# Binding a hydrophobic patch with a charged rim on a Spo0A homolog

A hydrophobic patch ringed by charges poses two chemical problems: a binder has to cover the nonpolar center closely, and it has to leave the surrounding acids and lysines with either water or a suitable partner. The site on this bacterial Stage 0 sporulation protein A homolog posed both to a 65-residue helical minibinder.

Target sequence: MENKTVLIVDDDEEIQKLLSVFIKKLGYRAETRTNAIRAKEWLSSNRPILMLIDIMLPDATGIELCQWLNSQEDLKNIPVIHMSALTDEIAQEDSLLSGARDFISKPFDFKILKKKIENLVKEER

Starting binder sequence: DEEEEEEEEEEEEEREYPILNALQPAIEAARRMKGSGRARRRLRKRIRALIDAFEAYLEWNKRRQ

A model of the two together, with the target as the first chain:
Amino acid sequence: MENKTVLIVDDDEEIQKLLSVFIKKLGYRAETRTNAIRAKEWLSSNRPILMLIDIMLPDATGIELCQWLNSQEDLKNIPVIHMSALTDEIAQEDSLLSGARDFISKPFDFKILKKKIENLVKEER
Amino acid sequence: DEEEEEEEEEEEEEREYPILNALQPAIEAARRMKGSGRARRRLRKRIRALIDAFEAYLEWNKRRQ
């Protein structure tokens, strides 16, 4: 059994920690990065099984980061769930148009996030 | 076997997910609180300590299994 890694991109240290605790509870390794540049650095030599990307990052939008992932041959198939404090349908549509596989509004129910992650990981088999 | 496994998973969710679900909005609420920066920083520090304690509990419980 290999440990699979979820990459969390969010600029809030307490949220990063809470998500890490949750991801580890699910049995994955958790990696956190504060911004898009640092996330890209990690991705240059590592591959996560899934990414949780906050839409509001200090150096870019998470939508822009997801668009960049889709432009990279080796990264375009990594499933992305966008996280946003924005609750409207426009933000949800923009997230999915960027190529993200799912979207969740903050604050979210962690049981719902668990199911979203499991569904996307199950698709990869 | 499958029915027993689902029942155990459901019990874990009933015990642990309410804490996760409570901490996220508490962090967000603390970030948006009006008042002195010192009071907000102290509140966030205590929230961080609670997250750390919860993680320690989960790791302790995992080792028992």

Every structure and binding effect here was a computed estimate, presumably reasonable but never measured. A script chose the edits, making each design from the current lead, the best design up to that point. Edited positions always belong to the binder, and target residues are labelled as such.

## The target's loop and acidic rim

The first design carried E16->V and N21->Y in helix 1. E16 had formed a salt bridge with target K25, while N21 had hydrogen-bonded to target D109 and the backbone of F110. With these edits made, the binder was predicted to bind about equally well, and the starting design remained the lead. V16 made no steady contact, and Y21 lay against target P107 and F108. New packing may have offset the lost polar bonds.

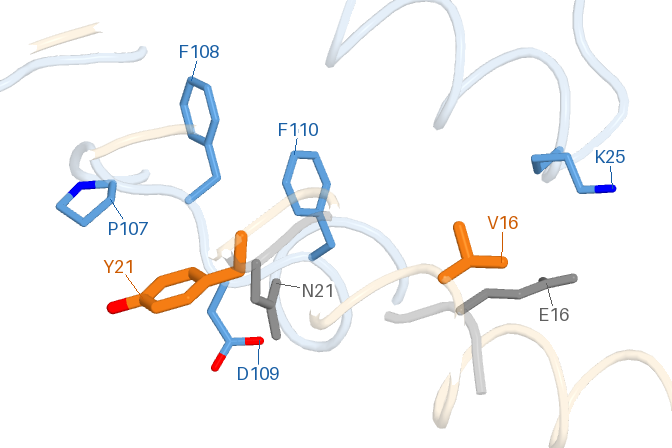
N21->Y and E16->V near target K25 and P107 through F110, with old side chains gray, new ones orange and target residues blue. These views use one predicted model apiece and draw its polar contacts as dashes; only those that persist from model to model count as bonds in the text.

R31->A and F54->A shortened an arginine paired with target D12 and a ring resting on target V21. The computed verdict was detrimental. A31 only grazed its former partner, A54 had no steady contact, and binder N21 lost its hydrogen bond to target D109. Alanine probably lacked the reach for one or both roles.

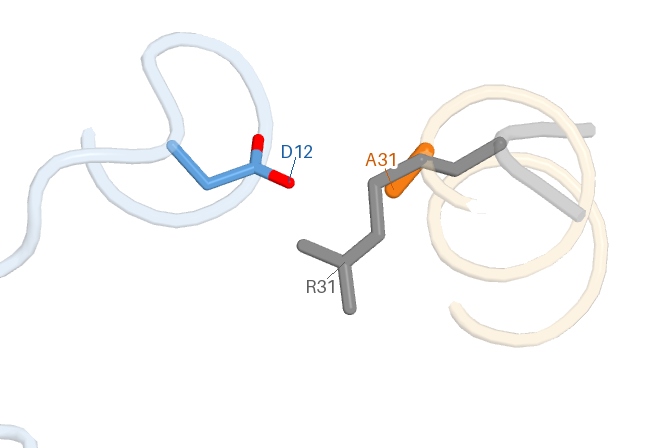
R31->A beside target D12.

Consider R44->W and R48->Y in helix 2, where both arginines had formed salt bridges with target E14, and R44 also with target D12. Predicted affinity fell far below the current lead's. The binder could not be placed reliably, so new contacts were unknown, but neutral rings plausibly made poor partners for clustered acids.

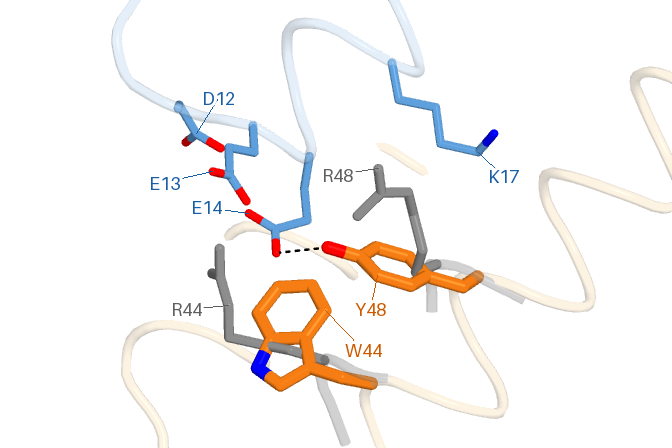
R48->Y and R44->W near target D12, E13, E14 and K17.

R31->Y and R48->H replaced arginines paired with target D12 and E14, respectively. For this design, binding was expected to be weaker than the lead's. No dependable binding geometry emerged. Tyrosine is neutral and histidine mostly so, suggesting again that this rim favored positive charge.

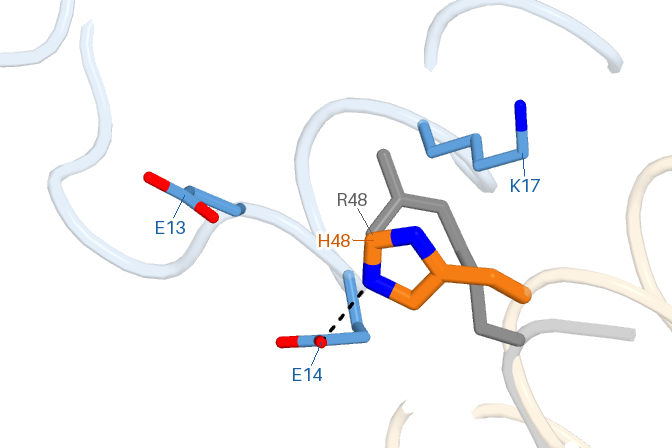
R48->H near target E13, E14 and K17.

## The hydrophobic center and neighboring lysines

Y17->R removed a ring lying against target F22, F110 and K111. Alongside it, Q24->V removed a glutamine that touched target P107, F108 and F110 and hydrogen-bonded to the F108 backbone. With both made, the binder was predicted to bind worse. Its placement was uncertain, though arginine near lysines or valine's short reach could have been responsible.

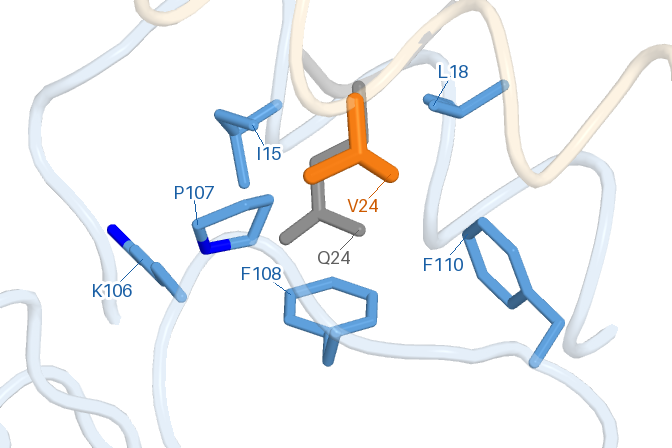
Q24->V among target I15, L18, K106, P107, F108 and F110.

Y17->M replaced the same ring, while E55->M removed an acid that bridged target K17 and K24 and touched V21. The modelled verdict was strongly detrimental, with no trustworthy arrangement of the complex. Methionine offers neither a flat aromatic face nor a charge, and either loss may have mattered.

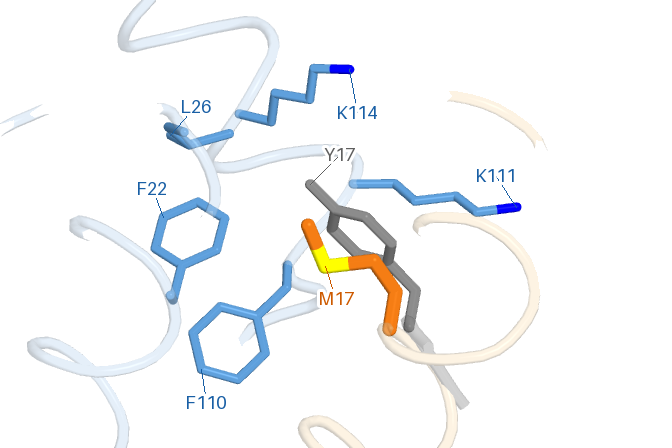
Y17->M near target F22, L26, F110, K111 and K114.

Take E55->D, which shortened that bridging acid, with L58->Y, which enlarged a leucine that only brushed target V21 and K25. Relative to the lead, predicted affinity was lowered. The contacts could not be resolved, leaving shorter reach and added bulk as possible causes.

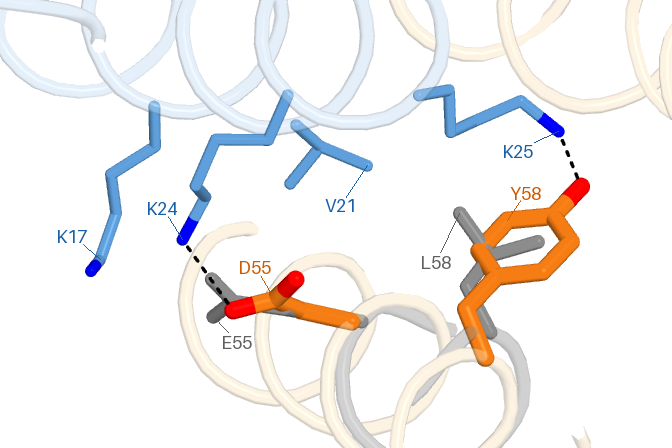
E55->D and L58->Y near target K17, V21, K24 and K25.

L20->V trimmed a leucine nestled against target L18, F22 and F110, and R44->N removed a charged partner of target D12 and E14. Binding was expected to be far weaker than the lead's. The binder found no reliable position, perhaps because central packing and rim attraction were reduced together.

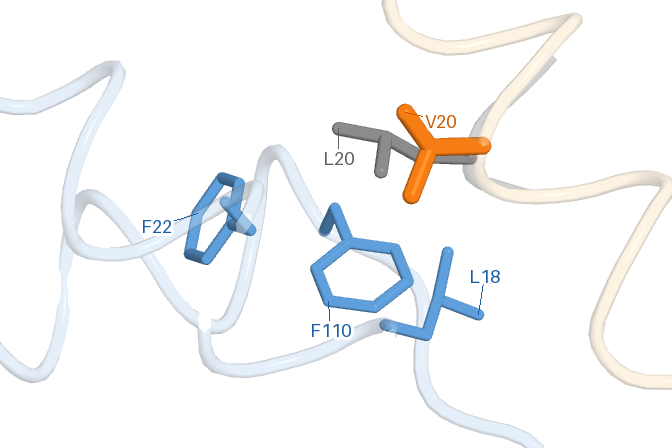
L20->V against target L18, F22 and F110.

E55->A removed the acid facing target K17 and K24, and L58->Y again enlarged the leucine skimming target V21 and K25. With these edits, the binder was predicted to bind far worse, and its placement was unclear. This design differed from the E55->D, L58->Y design only at position 55, so an acid there seemed to soften the loss in this setting.

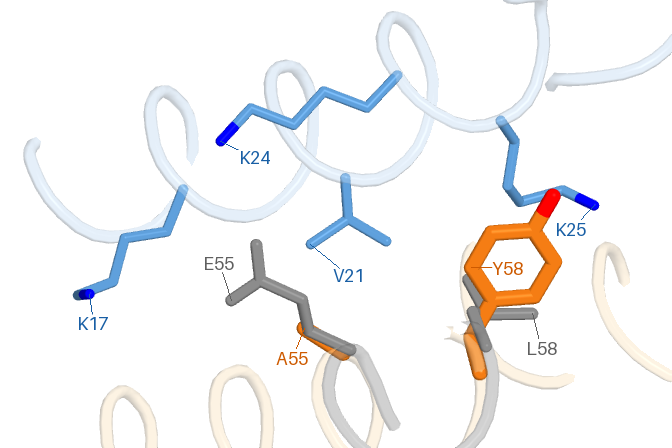
E55->A and L58->Y near target K17, V21, K24 and K25.

L23->I and Q24->M changed neighbors in helix 1. L23 had touched target L18, and Q24 had met target P107, F108 and F110. The computed verdict was beneficial, and both edits entered the current lead. I23 still touched target L18. M24 gave up the backbone hydrogen bond but kept the packing and also reached target I15, L18 and K106. A flexible nonpolar chain probably suited this hollow better than an amide, although neither edit was tested alone.

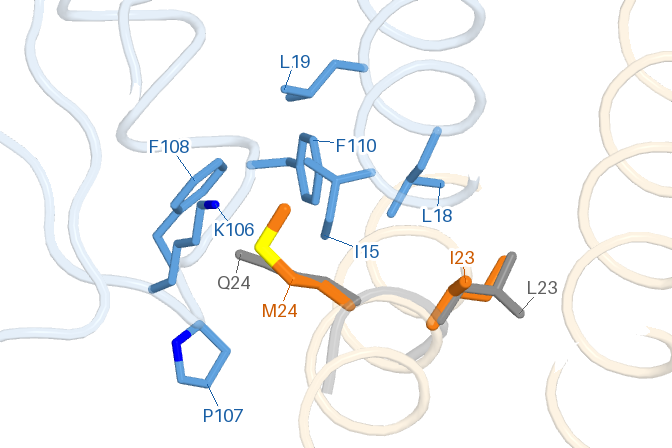
Q24->M and L23->I among target I15, L18, L19, K106, P107, F108 and F110.

## The lysine-rich flank

Consider E55->D with E59->S. In the new lead, E55 only rested against target V21, and E59 had no steady partner. Predicted affinity was neither clearly raised nor lowered, so neither edit was kept. D55 touched target V21 and paired with target K24, while S59 stayed free. The shorter acid thus appeared tolerable here.

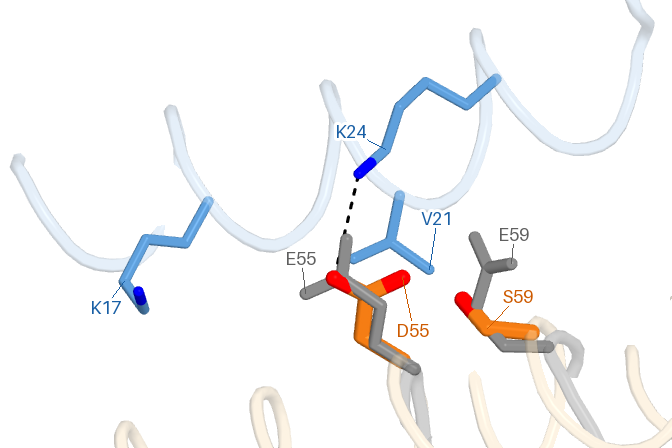
E55->D and E59->S near target K17, V21 and K24.

E16->L replaced the acid paired with target K25, and Y17->H shrank the ring on target F22, F110 and K111. For this design, expected binding was far weaker than the lead's. L16 touched target K25 without a salt bridge. H17 kept target F110 and K111 and hydrogen-bonded to the latter's backbone, but lost F22. The new bond apparently could not repay those losses.

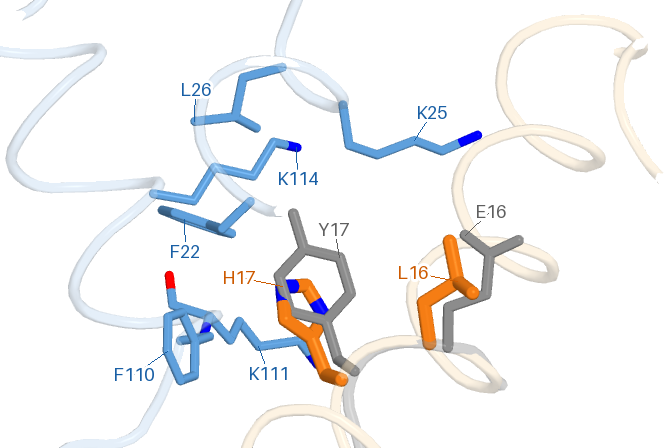
Y17->H and E16->L near target F22, K25, L26, F110, K111 and K114.

E14->L and E55->M made two binder acids nonpolar. The first had grazed target K111, and the second had touched target V21. With both made, the binder was predicted to bind far worse. Yet L14 settled against target K111 and M55 retained target V21, so the contacts did not explain the drop. Weaker attraction to nearby lysines was one possibility.

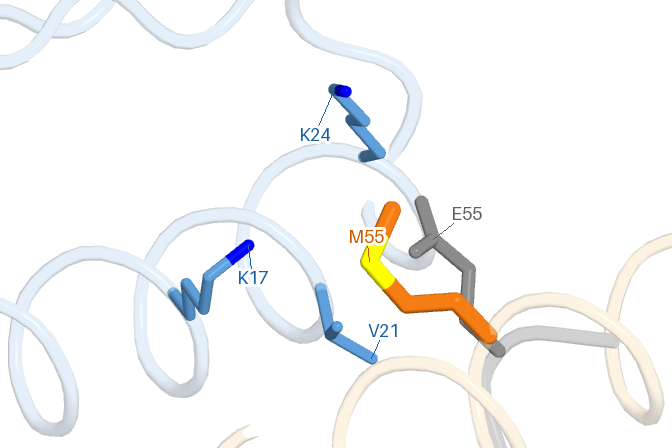
E55->M near target K17, V21 and K24.

E14->D and E55->W altered the same binder acids, beside target K111 and V21. The modelled verdict was inconsequential, and the lead stood. D14 still only grazed its lysine, while W55 lay against target V21 and K24. Position 55 could apparently do without charge here, hinting that the acid at binder position 14 mattered more.

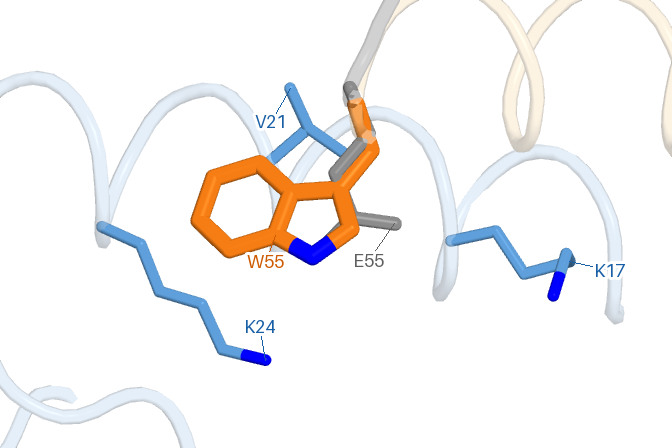
E55->W near target K17, V21 and K24.

## Helix 1 around target F22 and F110

Take Y17->Q with I23->Y, which removed the ring on target F22, F110 and K111 and enlarged the residue touching target L18. Predicted affinity was greatly lowered relative to the lead. No reliable complex emerged, so lost aromatic packing and crowding at position 23 remained conjectures.

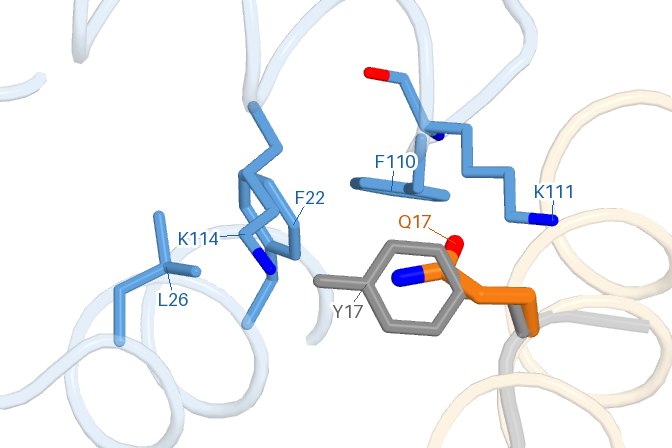
Y17->Q near target F22, L26, F110, K111 and K114.

E16->R reversed the charge paired with target K25, and Y17->V swapped that same ring for a short branch. Binding was expected to be much weaker than the lead's. R16 pressed a positive charge against target K25, and V17 scarcely reached target D109 and K111. Repulsion and lost packing could both have contributed.

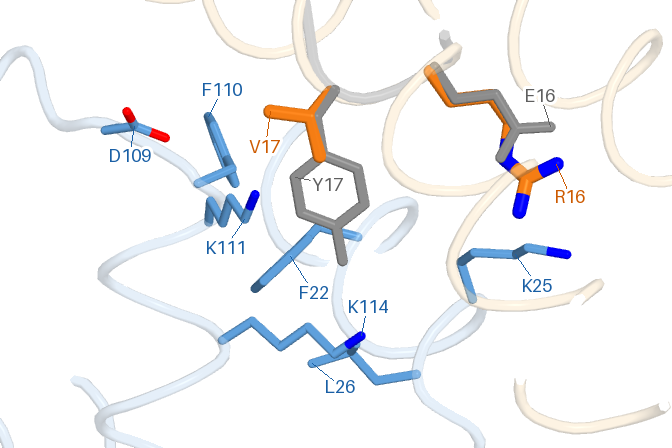
Y17->V and E16->R near target F22, K25, L26, D109, F110, K111 and K114.

E14->Q and Y17->Q put amides in place of the acid grazing target K111 and the ring on target F22, F110 and K111. So edited, the binder was predicted to bind worse. Q14 had no steady partner, and Q17 hydrogen-bonded to target D109. Binder E28 and I47 gained contacts with target K106 and E14, respectively, but these seemingly could not replace the ring and the charge.

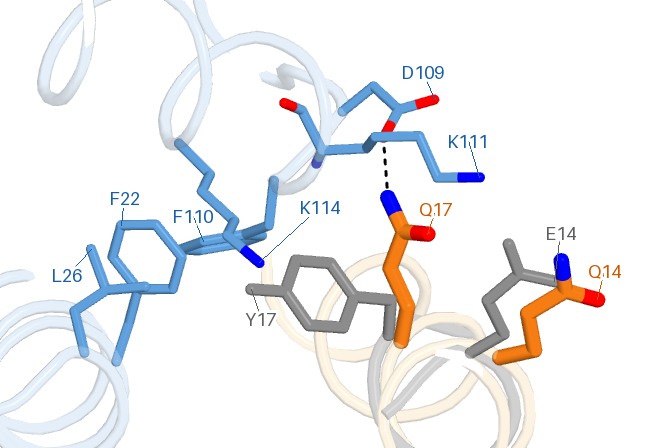
Y17->Q and E14->Q near target F22, L26, D109, F110, K111 and K114.

E13->D shortened a binder acid paired with target K114, and P18->A replaced a proline with no steady target contact. The computed verdict was beneficial, and this design became the current lead. D13 paired with target K25 instead, while A18 stayed off the interface. Proline lacks the backbone NH that helices use for hydrogen bonding, so alanine may have steadied helix 1, but the new salt bridge could also have helped.

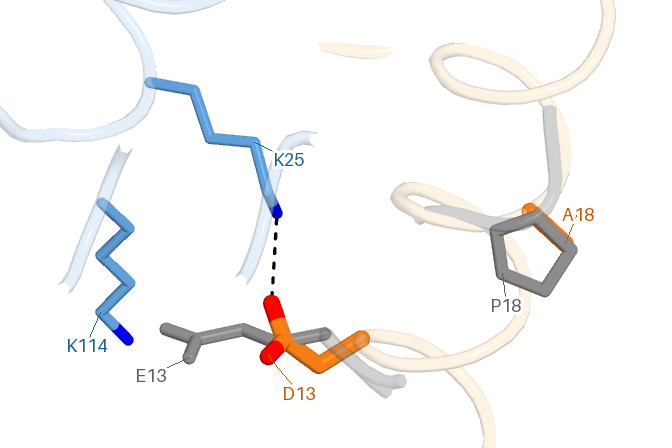
E13->D and P18->A with target K25 and K114.

Consider L20->I and N21->Y. L20 had contacted target L18, F22 and F110, and N21 had hydrogen-bonded to target D109 and the F110 backbone. Predicted affinity fell far below the lead's. I20 kept the same partners and Y21 touched its two without hydrogen bonds, while binder Y17 shifted from target F110 and K111 to L26 and K114. Because N21->Y had been tolerated alongside E16->V, isoleucine's different branching or the changed surroundings may have displaced that ring.

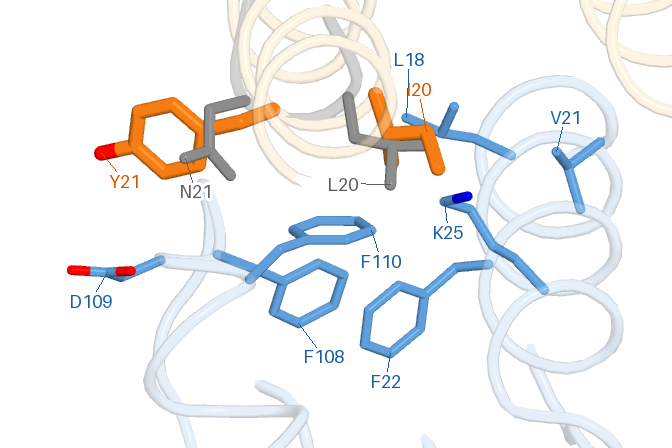
L20->I and N21->Y near target L18, V21, F22, K25, F108, D109 and F110.

## The whole interface

The best design carried E13->D, P18->A, L23->I and Q24->M. It was predicted to bind far better than the start, and its interface was modelled with confidence.

Final binder sequence: DEEEEEEEEEEEDEREYAILNAIMPAIEAARRMKGSGRARRRLRKRIRALIDAFEAYLEWNKRRQ

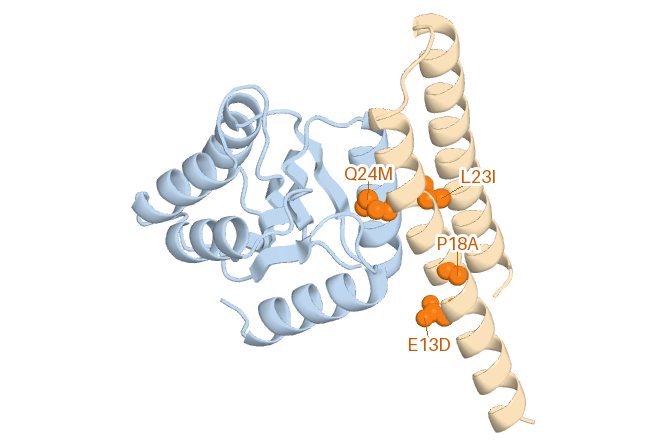
The final complex, with the target pale blue, the binder pale orange and side chains that differ from the start as orange spheres.

The predictions favored close nonpolar coverage of target I15, L18, F22 and F110, supplied by binder Y17, L20, I23 and M24 alongside the untested I27 and I51. Position 17 appeared to need a large aromatic ring, since every replacement fared worse, though always with a second edit. Leucine suited position 20, and a long, flexible nonpolar chain suited position 24. Beside this center, binder N21 hydrogen-bonded to target D109 and F110, and binder F54 covered target V21.

Around the rim, the predictions favored arginines at binder positions 31, 44 and 48, facing target D12, E13 and E14. Acids at binder positions 13, 14, 16, 52 and 55 faced the target's lysines, although 16 and 55 each tolerated a neutral residue in one pairing. Alanine in place of proline within helix 1 accompanied a gain. The predictions argued against shrinking the central side chains, neutralizing the arginines, placing positive charge beside the lysines, or adding tyrosine at position 23 or 58, with the caution that each lesson rested on paired edits.